# A helical minibinder for DNA polymerase III subunit chi

A phenylalanine on a loop marks this site on the chi subunit of DNA polymerase III from Gammaproteobacteria. Nearby, the target's helices present two tryptophans and an arginine. A 69-residue minibinder meets this surface with its first and third helices.

Target sequence: MTQIDFYTLADEQEAARLDFACRLIETIWRKGHQLYVFVDDDVAVAHLDELLWAFRADSFVPHARLDSQVQAPIHVGCDEAGGTHHDVLVNLAAQIPACFSRFERVTEIITADEQVLQNKREAWRFYRQRGYPLKHHDMRR

Starting binder: QDKEDKKKLKKLVREFKEIYKSNPSNPEEEIVELKEELSDLAKSTKNKDIKFQADERLEFAKEWYKASQ

In silico complex, binder last:
Amino acid sequence: MTQIDFYTLADEQEAARLDFACRLIETIWRKGHQLYVFVDDDVAVAHLDELLWAFRADSFVPHARLDSQVQAPIHVGCDEAGGTHHDVLVNLAAQIPACFSRFERVTEIITADEQVLQNKREAWRFYRQRGYPLKHHDMRR
Amino acid sequence: QDKEDKKKLKKLVREFKEIYKSNPSNPEEEIVELKEELSDLAKSTKNKDIKFQADERLEFAKEWYKASQ
Repeated sequence: MTQIDFYTLADEQEAARLDFACRLIETIWRKGHQLYVFVDDDVAVAHLDELLWAFRADSFVPHARLDSQVQAPIHVGCDEAGGTHHDVLVNLAAQIPACFSRFERVTEIITADEQVLQNKREAWRFYRQRGYPLKHHDMRR
Repeated sequence: QDKEDKKKLKKLVREFKEIYKSNPSNPEEEIVELKEELSDLAKSTKNKDIKFQADERLEFAKEWYKASQ
């Protein structure tokens, strides 16, 4: 059954959320996992694609846009149907993608931003009501 | 050994990022030597994490080239 991991950050900035996401994605990939990173729209896809190249000077996280047809261990997209990866979903979008239950793990990232907080409280209820195992990682401490 | 392997990997990563960012008209010419060096590092290193990273980046470089055709 899909395991849900929530990470709570002290920062309210979306830039901090995305930086944390890039570092987490790199860690998961280096453990040998394949990932789908789900974002809201094509503008967010383009932004995250650039950030994965740039978040550290010596970072190279092999990734491609889901719609590019490039084979990569990490796909970034805004398609709710997802692709072929099933290890980890990193959800950076407001919605929970329809494909979420096909993954072994789903990651949600929360900031102090009020809109993100409210949105991710609703996501927590969604997973809990459906009986998914939930784990909370409080990064504010 | 691991320290030298890490330095080599970091250098190759930076070189590939520069080539990728330049969006070259002939990507194969730009990355032939890089792919060879990544393959050599993957074969020579005793560090499993460095081998994994080199192998994955080599495979991505190959897939990126196919997609550019």

All structures and binding outcomes here come from computation, not experiment. Each trial edits the template, meaning the best binder so far, and is compared with it. Both chains have a Phe60, so watch which is meant.

## Around target Trp29 and Asp58

Binder Lys10 on helix 1 forms a salt bridge with target Asp58, and binder Glu56 on helix 3 hydrogen-bonds to target Trp29. What does K10E/E56Q do?

Predicted binding is about the same, and the template stays. The variant cannot be placed reliably on the target, so its contacts offer no explanation.

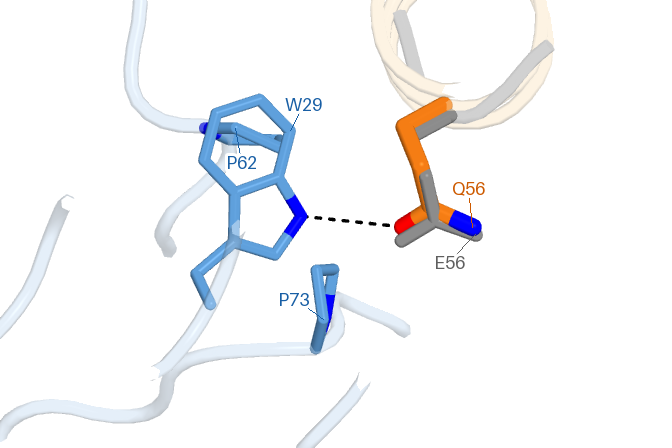
E56Q near target Trp29, Pro62 and Pro73, with the old side chain gray, the new one orange and target residues blue. These views use one predicted model apiece and draw its polar contacts as dashes; the discussion ignores those that don't recur across predictions.

Binder Val13 touches target Phe60, while binder Arg57 lies against target Trp29 and Phe60 and hydrogen-bonds to the latter's backbone. How does V13I/R57T fare?

The pair is predicted to strengthen binding and enters the template. Ile13 reaches target Ser59 as well as Phe60, and Thr57 keeps only the packing against Phe60. Binder Lys17 stops packing against target Ser59, as does binder Gln53 against target Trp29 and Arg30. The larger isoleucine may cover the loop better, but neither edit is tested alone.

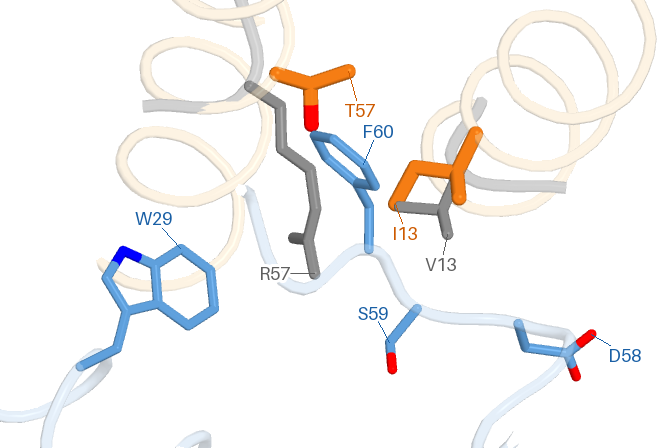
V13I/R57T beside target Trp29, Asp58, Ser59 and Phe60.

Binder Lys10 now rests against target Asp58 without a salt bridge. What follows from K10V?

This edit is predicted to strengthen binding and is kept. Val10 still touches Asp58, so the contacts give no clear reason. Perhaps a compact side chain costs less to hold in place than a flexible lysine with no charge partner.

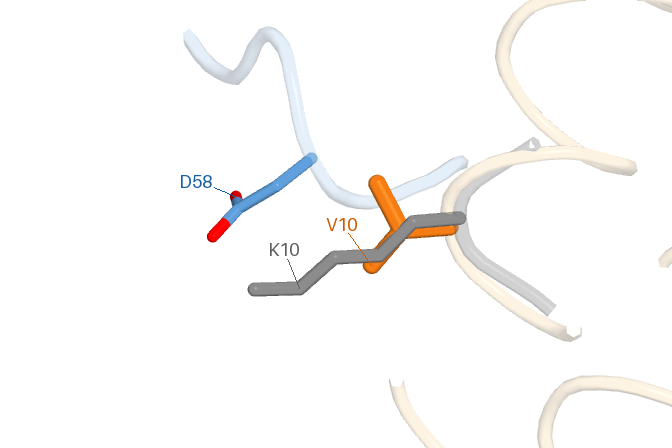
K10V next to target Asp58.

Binder Glu28 on helix 2 has no lasting contact with the target, whereas binder Glu56 packs and hydrogen-bonds with target Trp29. What comes of E28I/E56Q?

Binding is predicted to hold level, and the pair is set aside. Ile28 stays off the interface, and Gln56 preserves both interactions with Trp29, suggesting that this hydrogen bond needs no negative charge.

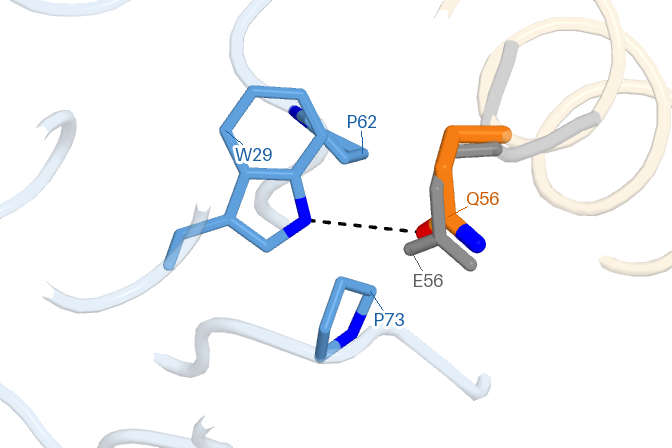
E56Q with target Trp29, Pro62 and Pro73.

In the template, binder Gln53 hydrogen-bonds to target Arg30, and binder Glu56 to target Trp29. What happens with Q53R/E56Q?

Together the edits are predicted to strengthen binding, and both carry forward. Gln56 holds on to Trp29, while Arg53 packs against Arg30 despite their like charges. Arginines can stack their flat ends, which might offset the repulsion. The earlier neutral pairs containing E56Q do not settle which edit matters here.

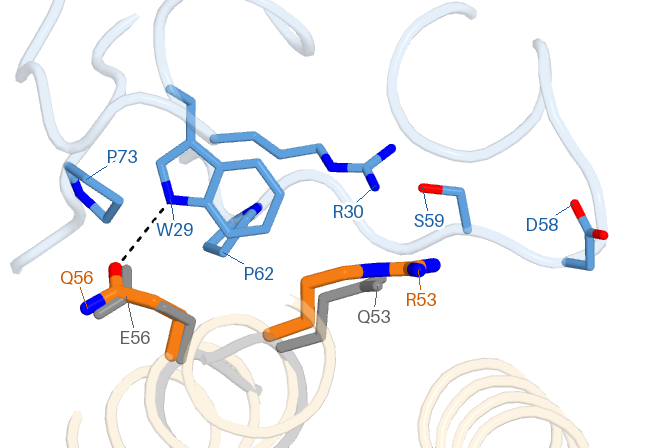
Q53R/E56Q among target residues including Trp29, Arg30 and Pro62.

## The middle of helix 3

Binder Phe60 sits among target Trp53, Phe60, Pro62, Val70 and Ala72. What is the effect of F60K?

It is predicted to weaken binding greatly and is dropped. No dependable bound arrangement emerges. A flexible, charged lysine is probably a poor substitute for an aromatic ring in these nonpolar surroundings.

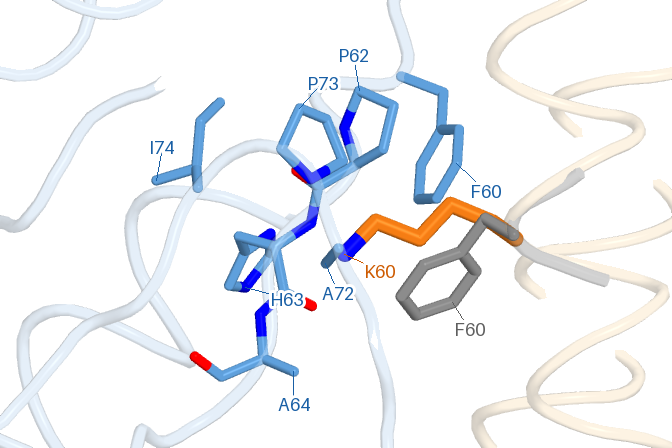
F60K laid onto the earlier design's pose, near target Phe60, Pro62, His63 and Ala72.

Binder Leu58, on the same helix, makes no consistent contact with the target. Does L58A matter?

The alanine is predicted to strengthen binding and joins the template. It remains out of contact, but binder Arg53 now also reaches target Trp29. The effect seems indirect, perhaps a small change in how helix 3 settles.

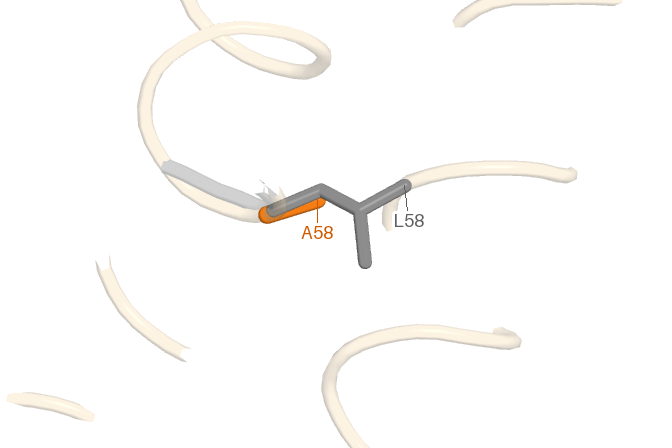
L58A, with no target residue close enough to draw.

## Facing target Trp53

Binder Tyr20 on helix 1 lies against target Trp53 and hydrogen-bonds to it. How does Y20R compare?

Binding is predicted to weaken sharply, so tyrosine stays. Arg20 touches Trp53 but lacks the hydrogen bond. Binder Lys17 also loses target Phe60, and binder Phe60 loses target Val70. Either the ring or the hydrogen bond could be what is missed.

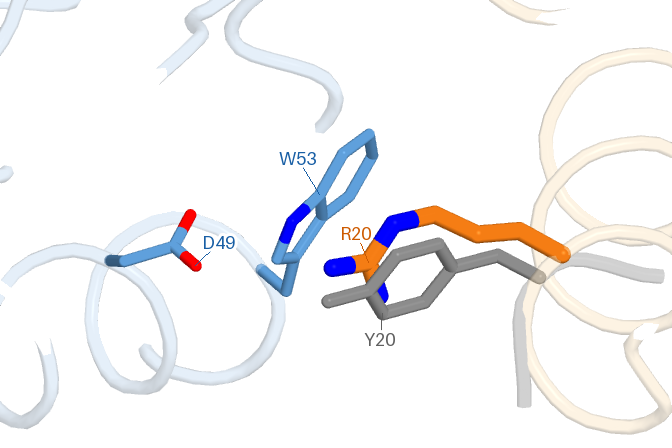
Y20R beside target Asp49 and Trp53.

Binder Asp55 on helix 3 has no stable partner on the target. What if it changes along with Tyr20, the neighbor of target Trp53, in Y20R/D55E?

This trial too is predicted to weaken binding greatly, and neither edit is kept. Glu55 finds no partner, and Arg20 again only packs against Trp53. Binder Lys17 gains a hydrogen bond to the backbone of target Ala57 but loses target Phe60. Given the previous trial, Y20R is probably enough to account for the loss.

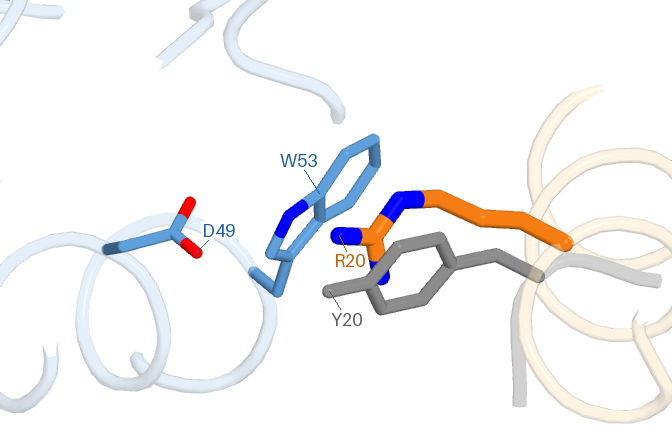
The Y20R edit of this pair, with target Asp49 and Trp53.

What does Y20W make of the same tyrosine's packing and hydrogen bond with target Trp53?

Predicted binding hardly moves, and the template keeps Tyr20. Trp20 packs against Trp53 without a hydrogen bond. Since arginine also lacks that bond and fares much worse, an uncharged aromatic ring looks like the more important feature.

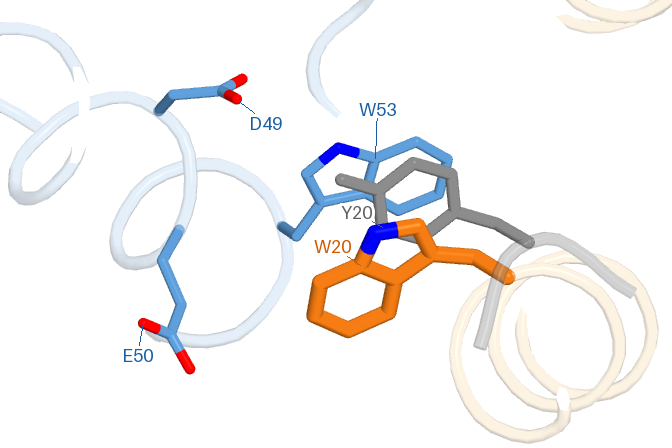
Y20W near target Asp49, Glu50 and Trp53.

## Beside target Arg30

Binder Asp49 forms a salt bridge with target Arg30, and binder Phe52 covers target Trp29, Arg30 and Gly32. Where does D49L/F52L lead?

The pair is predicted to weaken binding severely and is discarded. The variant's position on the target is uncertain. Leucine supplies neither a negative charge nor a flat ring, and either loss could be responsible.

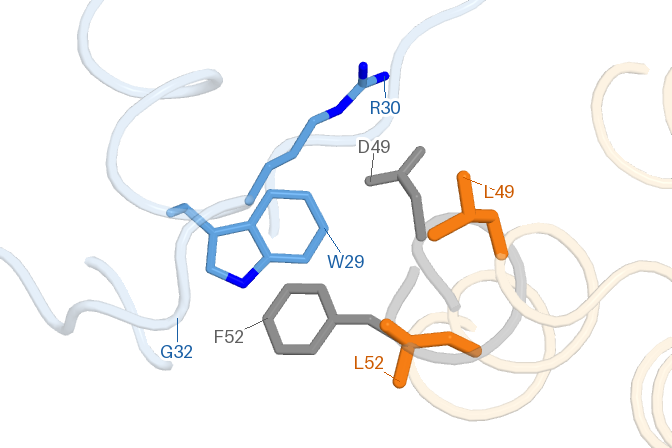
D49L/F52L with target Trp29, Arg30 and Gly32.

## The aromatic cluster and its surroundings

Binder Phe16 on helix 1 spans target Trp53 and Phe60. What does F16M change?

Binding is predicted to stay much the same, so Phe16 remains. Met16 touches only target Phe60. Binder Lys17 loses that same residue, and binder Phe60 loses target His63 and Val70. These losses may be balanced by gains, as binder Tyr20 packs and hydrogen-bonds with target Glu50 and binder Trp64 meets target Trp53.

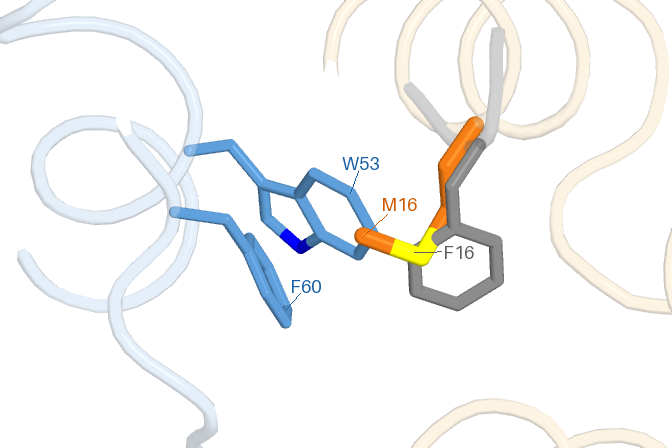
F16M beside target Trp53 and Phe60.

Binder Glu36 on helix 2 has no persistent target contact. What does reversing its charge with E36K do?

The prediction is essentially unchanged, as is the template. Lys36 is also off the interface, which probably explains the indifference.

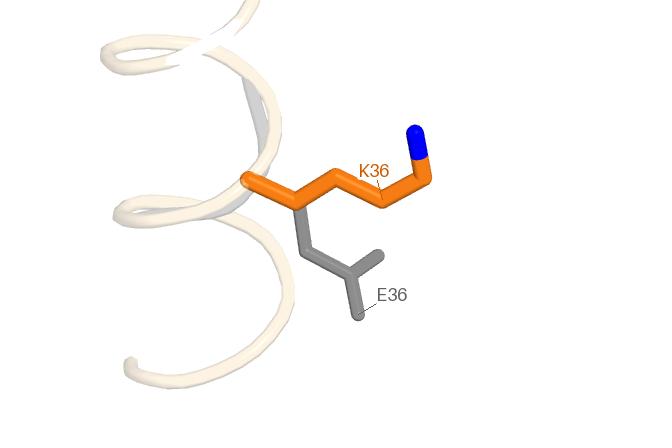
E36K, with no target residue near enough to show.

Binder Glu63, late in helix 3, leans on target Gln71. How does the shorter side chain of E63D perform?

It leaves predicted binding about where it was and is not adopted. Asp63 still reaches Gln71, so either length appears to serve.

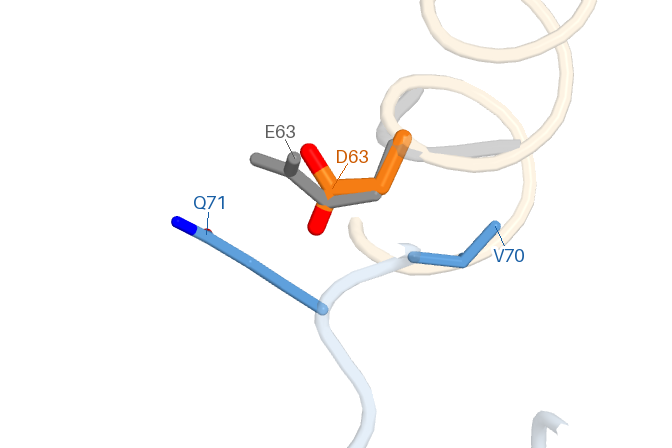
E63D near target Val70 and Gln71.

Binder Tyr20 engages target Trp53, and binder Phe60 nestles among target Trp53, Phe60, Pro62, His63, Val70 and Ala72. What results from Y20I/F60I?

These edits are predicted to weaken binding by a wide margin and are rejected. No trustworthy pose is found. Isoleucine is nonpolar but branched rather than flat, so hydrophobicity alone seems insufficient at one or both positions.

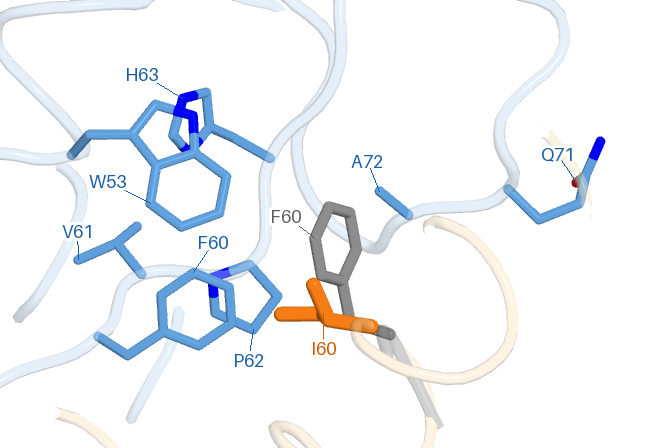
F60I laid onto the earlier design's pose, near target Trp53, Phe60, Pro62 and His63.

Returning to binder Phe16 and its contacts with target Trp53 and Phe60, what does F16H bring?

Histidine is predicted to weaken binding markedly and is not kept. It touches both target rings, although binder Phe60 loses target Val70. That contact also disappears in the neutral F16M trial, so a likelier cause is the cost of burying histidine's polar nitrogens.

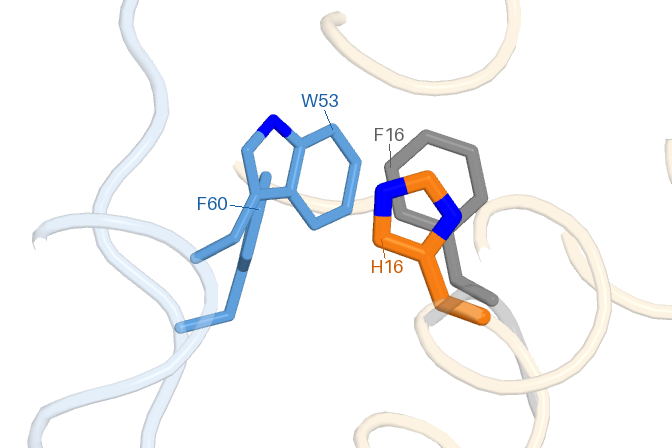
F16H with target Trp53 and Phe60.

Binder Lys17 hydrogen-bonds to the backbone of target Trp53, Arg56 and Ser59 and lies along target Trp53 and Phe60. Binder Phe60 fills the adjoining nonpolar patch. What is the result of K17F/F60Q?

Binding is predicted to weaken drastically, and the template stands. The variant has no well-defined placement. Phenylalanine's side chain cannot donate lysine's hydrogen bonds, and glutamine brings a polar amide to the nonpolar patch. Both may hurt, but this trial cannot separate them.

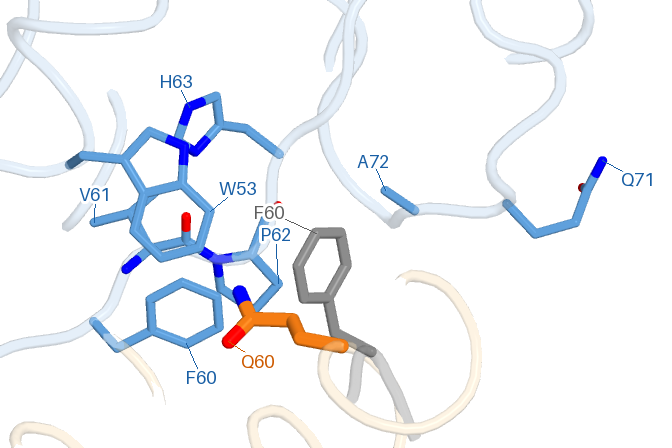
F60Q laid onto the earlier design's pose, near target Trp53, Phe60, Pro62 and Ala72.

## From target Arg30 to target Phe60

Binder Asp49 pairs with the charge of target Arg30, while binder Arg53 lies against target Trp29 and Arg30. How does D49Y/R53V turn out?

The combination is predicted to weaken binding greatly and is left behind. Tyr49 touches Arg30 without a salt bridge, and Val53 reaches only Trp29. Both trials that remove Asp49 fare badly, which hints that its charge matters, though each includes another edit.

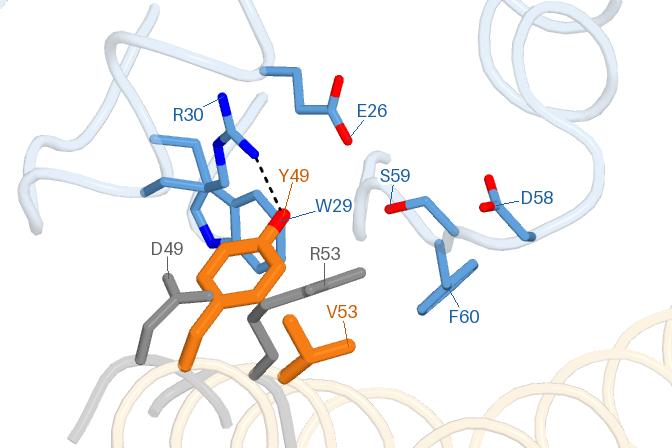
D49Y/R53V among target residues including Glu26, Trp29 and Arg30.

What happens when F16V replaces the binder ring that bridges target Trp53 and Phe60?

Valine is predicted to weaken binding steeply, so Phe16 is retained. Val16 makes no sustained target contact, binder Arg53 loses target Trp29, and binder Phe60 loses target His63. Taken with methionine and histidine, this suggests that the position needs both reach and nonpolar character.

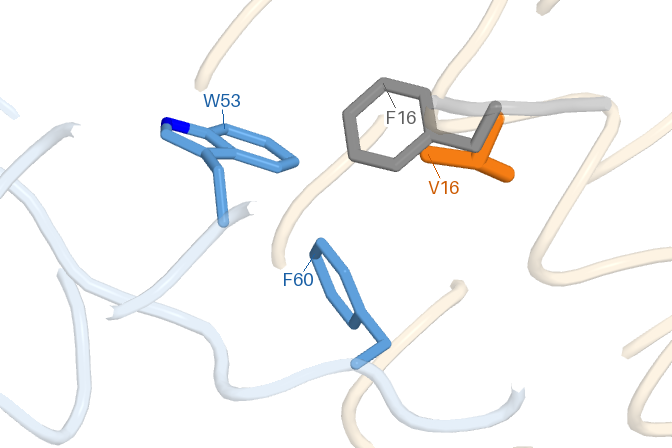
F16V beside target Trp53 and Phe60.

## The whole interface

The best design carries K10V/V13I/Q53R/E56Q/R57T/L58A. Together these edits are predicted to strengthen binding greatly over the start, and the interface is modelled with confidence.

Final binder: QDKEDKKKLVKLIREFKEIYKSNPSNPEEEIVELKEELSDLAKSTKNKDIKFRADQTAEFAKEWYKASQ

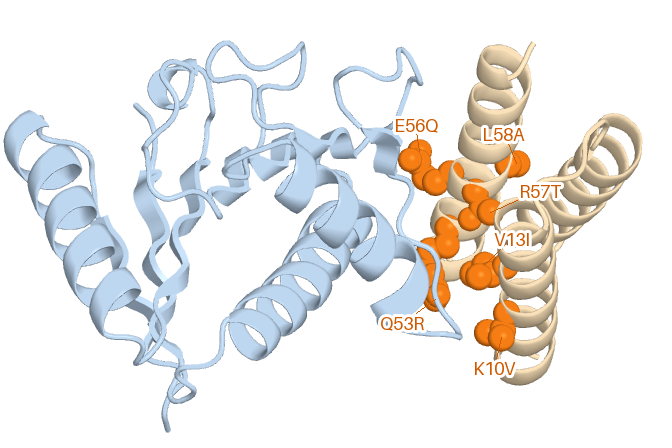
The final complex, with the target pale blue, the binder pale orange and side chains that differ from the start as orange spheres.

The predictions favor a binder that surrounds target Trp53 and Phe60 with large, uncharged side chains. On the binder, that means phenylalanine at 60, tyrosine or tryptophan at 20, and phenylalanine or methionine at 16. Binder Lys17 adds hydrogen bonds to the target backbone, though its contribution is never isolated.

Around target Trp29 and Arg30, the favored design keeps binder Asp49 for the salt bridge and Phe52 for packing, with Arg53 and the hydrogen-bonding Gln56 adopted together. Along the target loop from Asp58 to Phe60, the predictions prefer binder Val10 and the pair Ile13 and Thr57. They also favor a small alanine at binder position 58, off the interface.

The binder edits to avoid, by these predictions, are lysine at 60, arginine at 20, and a polar or short side chain at 16. The paired edits also caution against giving up the rings at 20 and 60, or replacing Asp49 together with Phe52 or Arg53.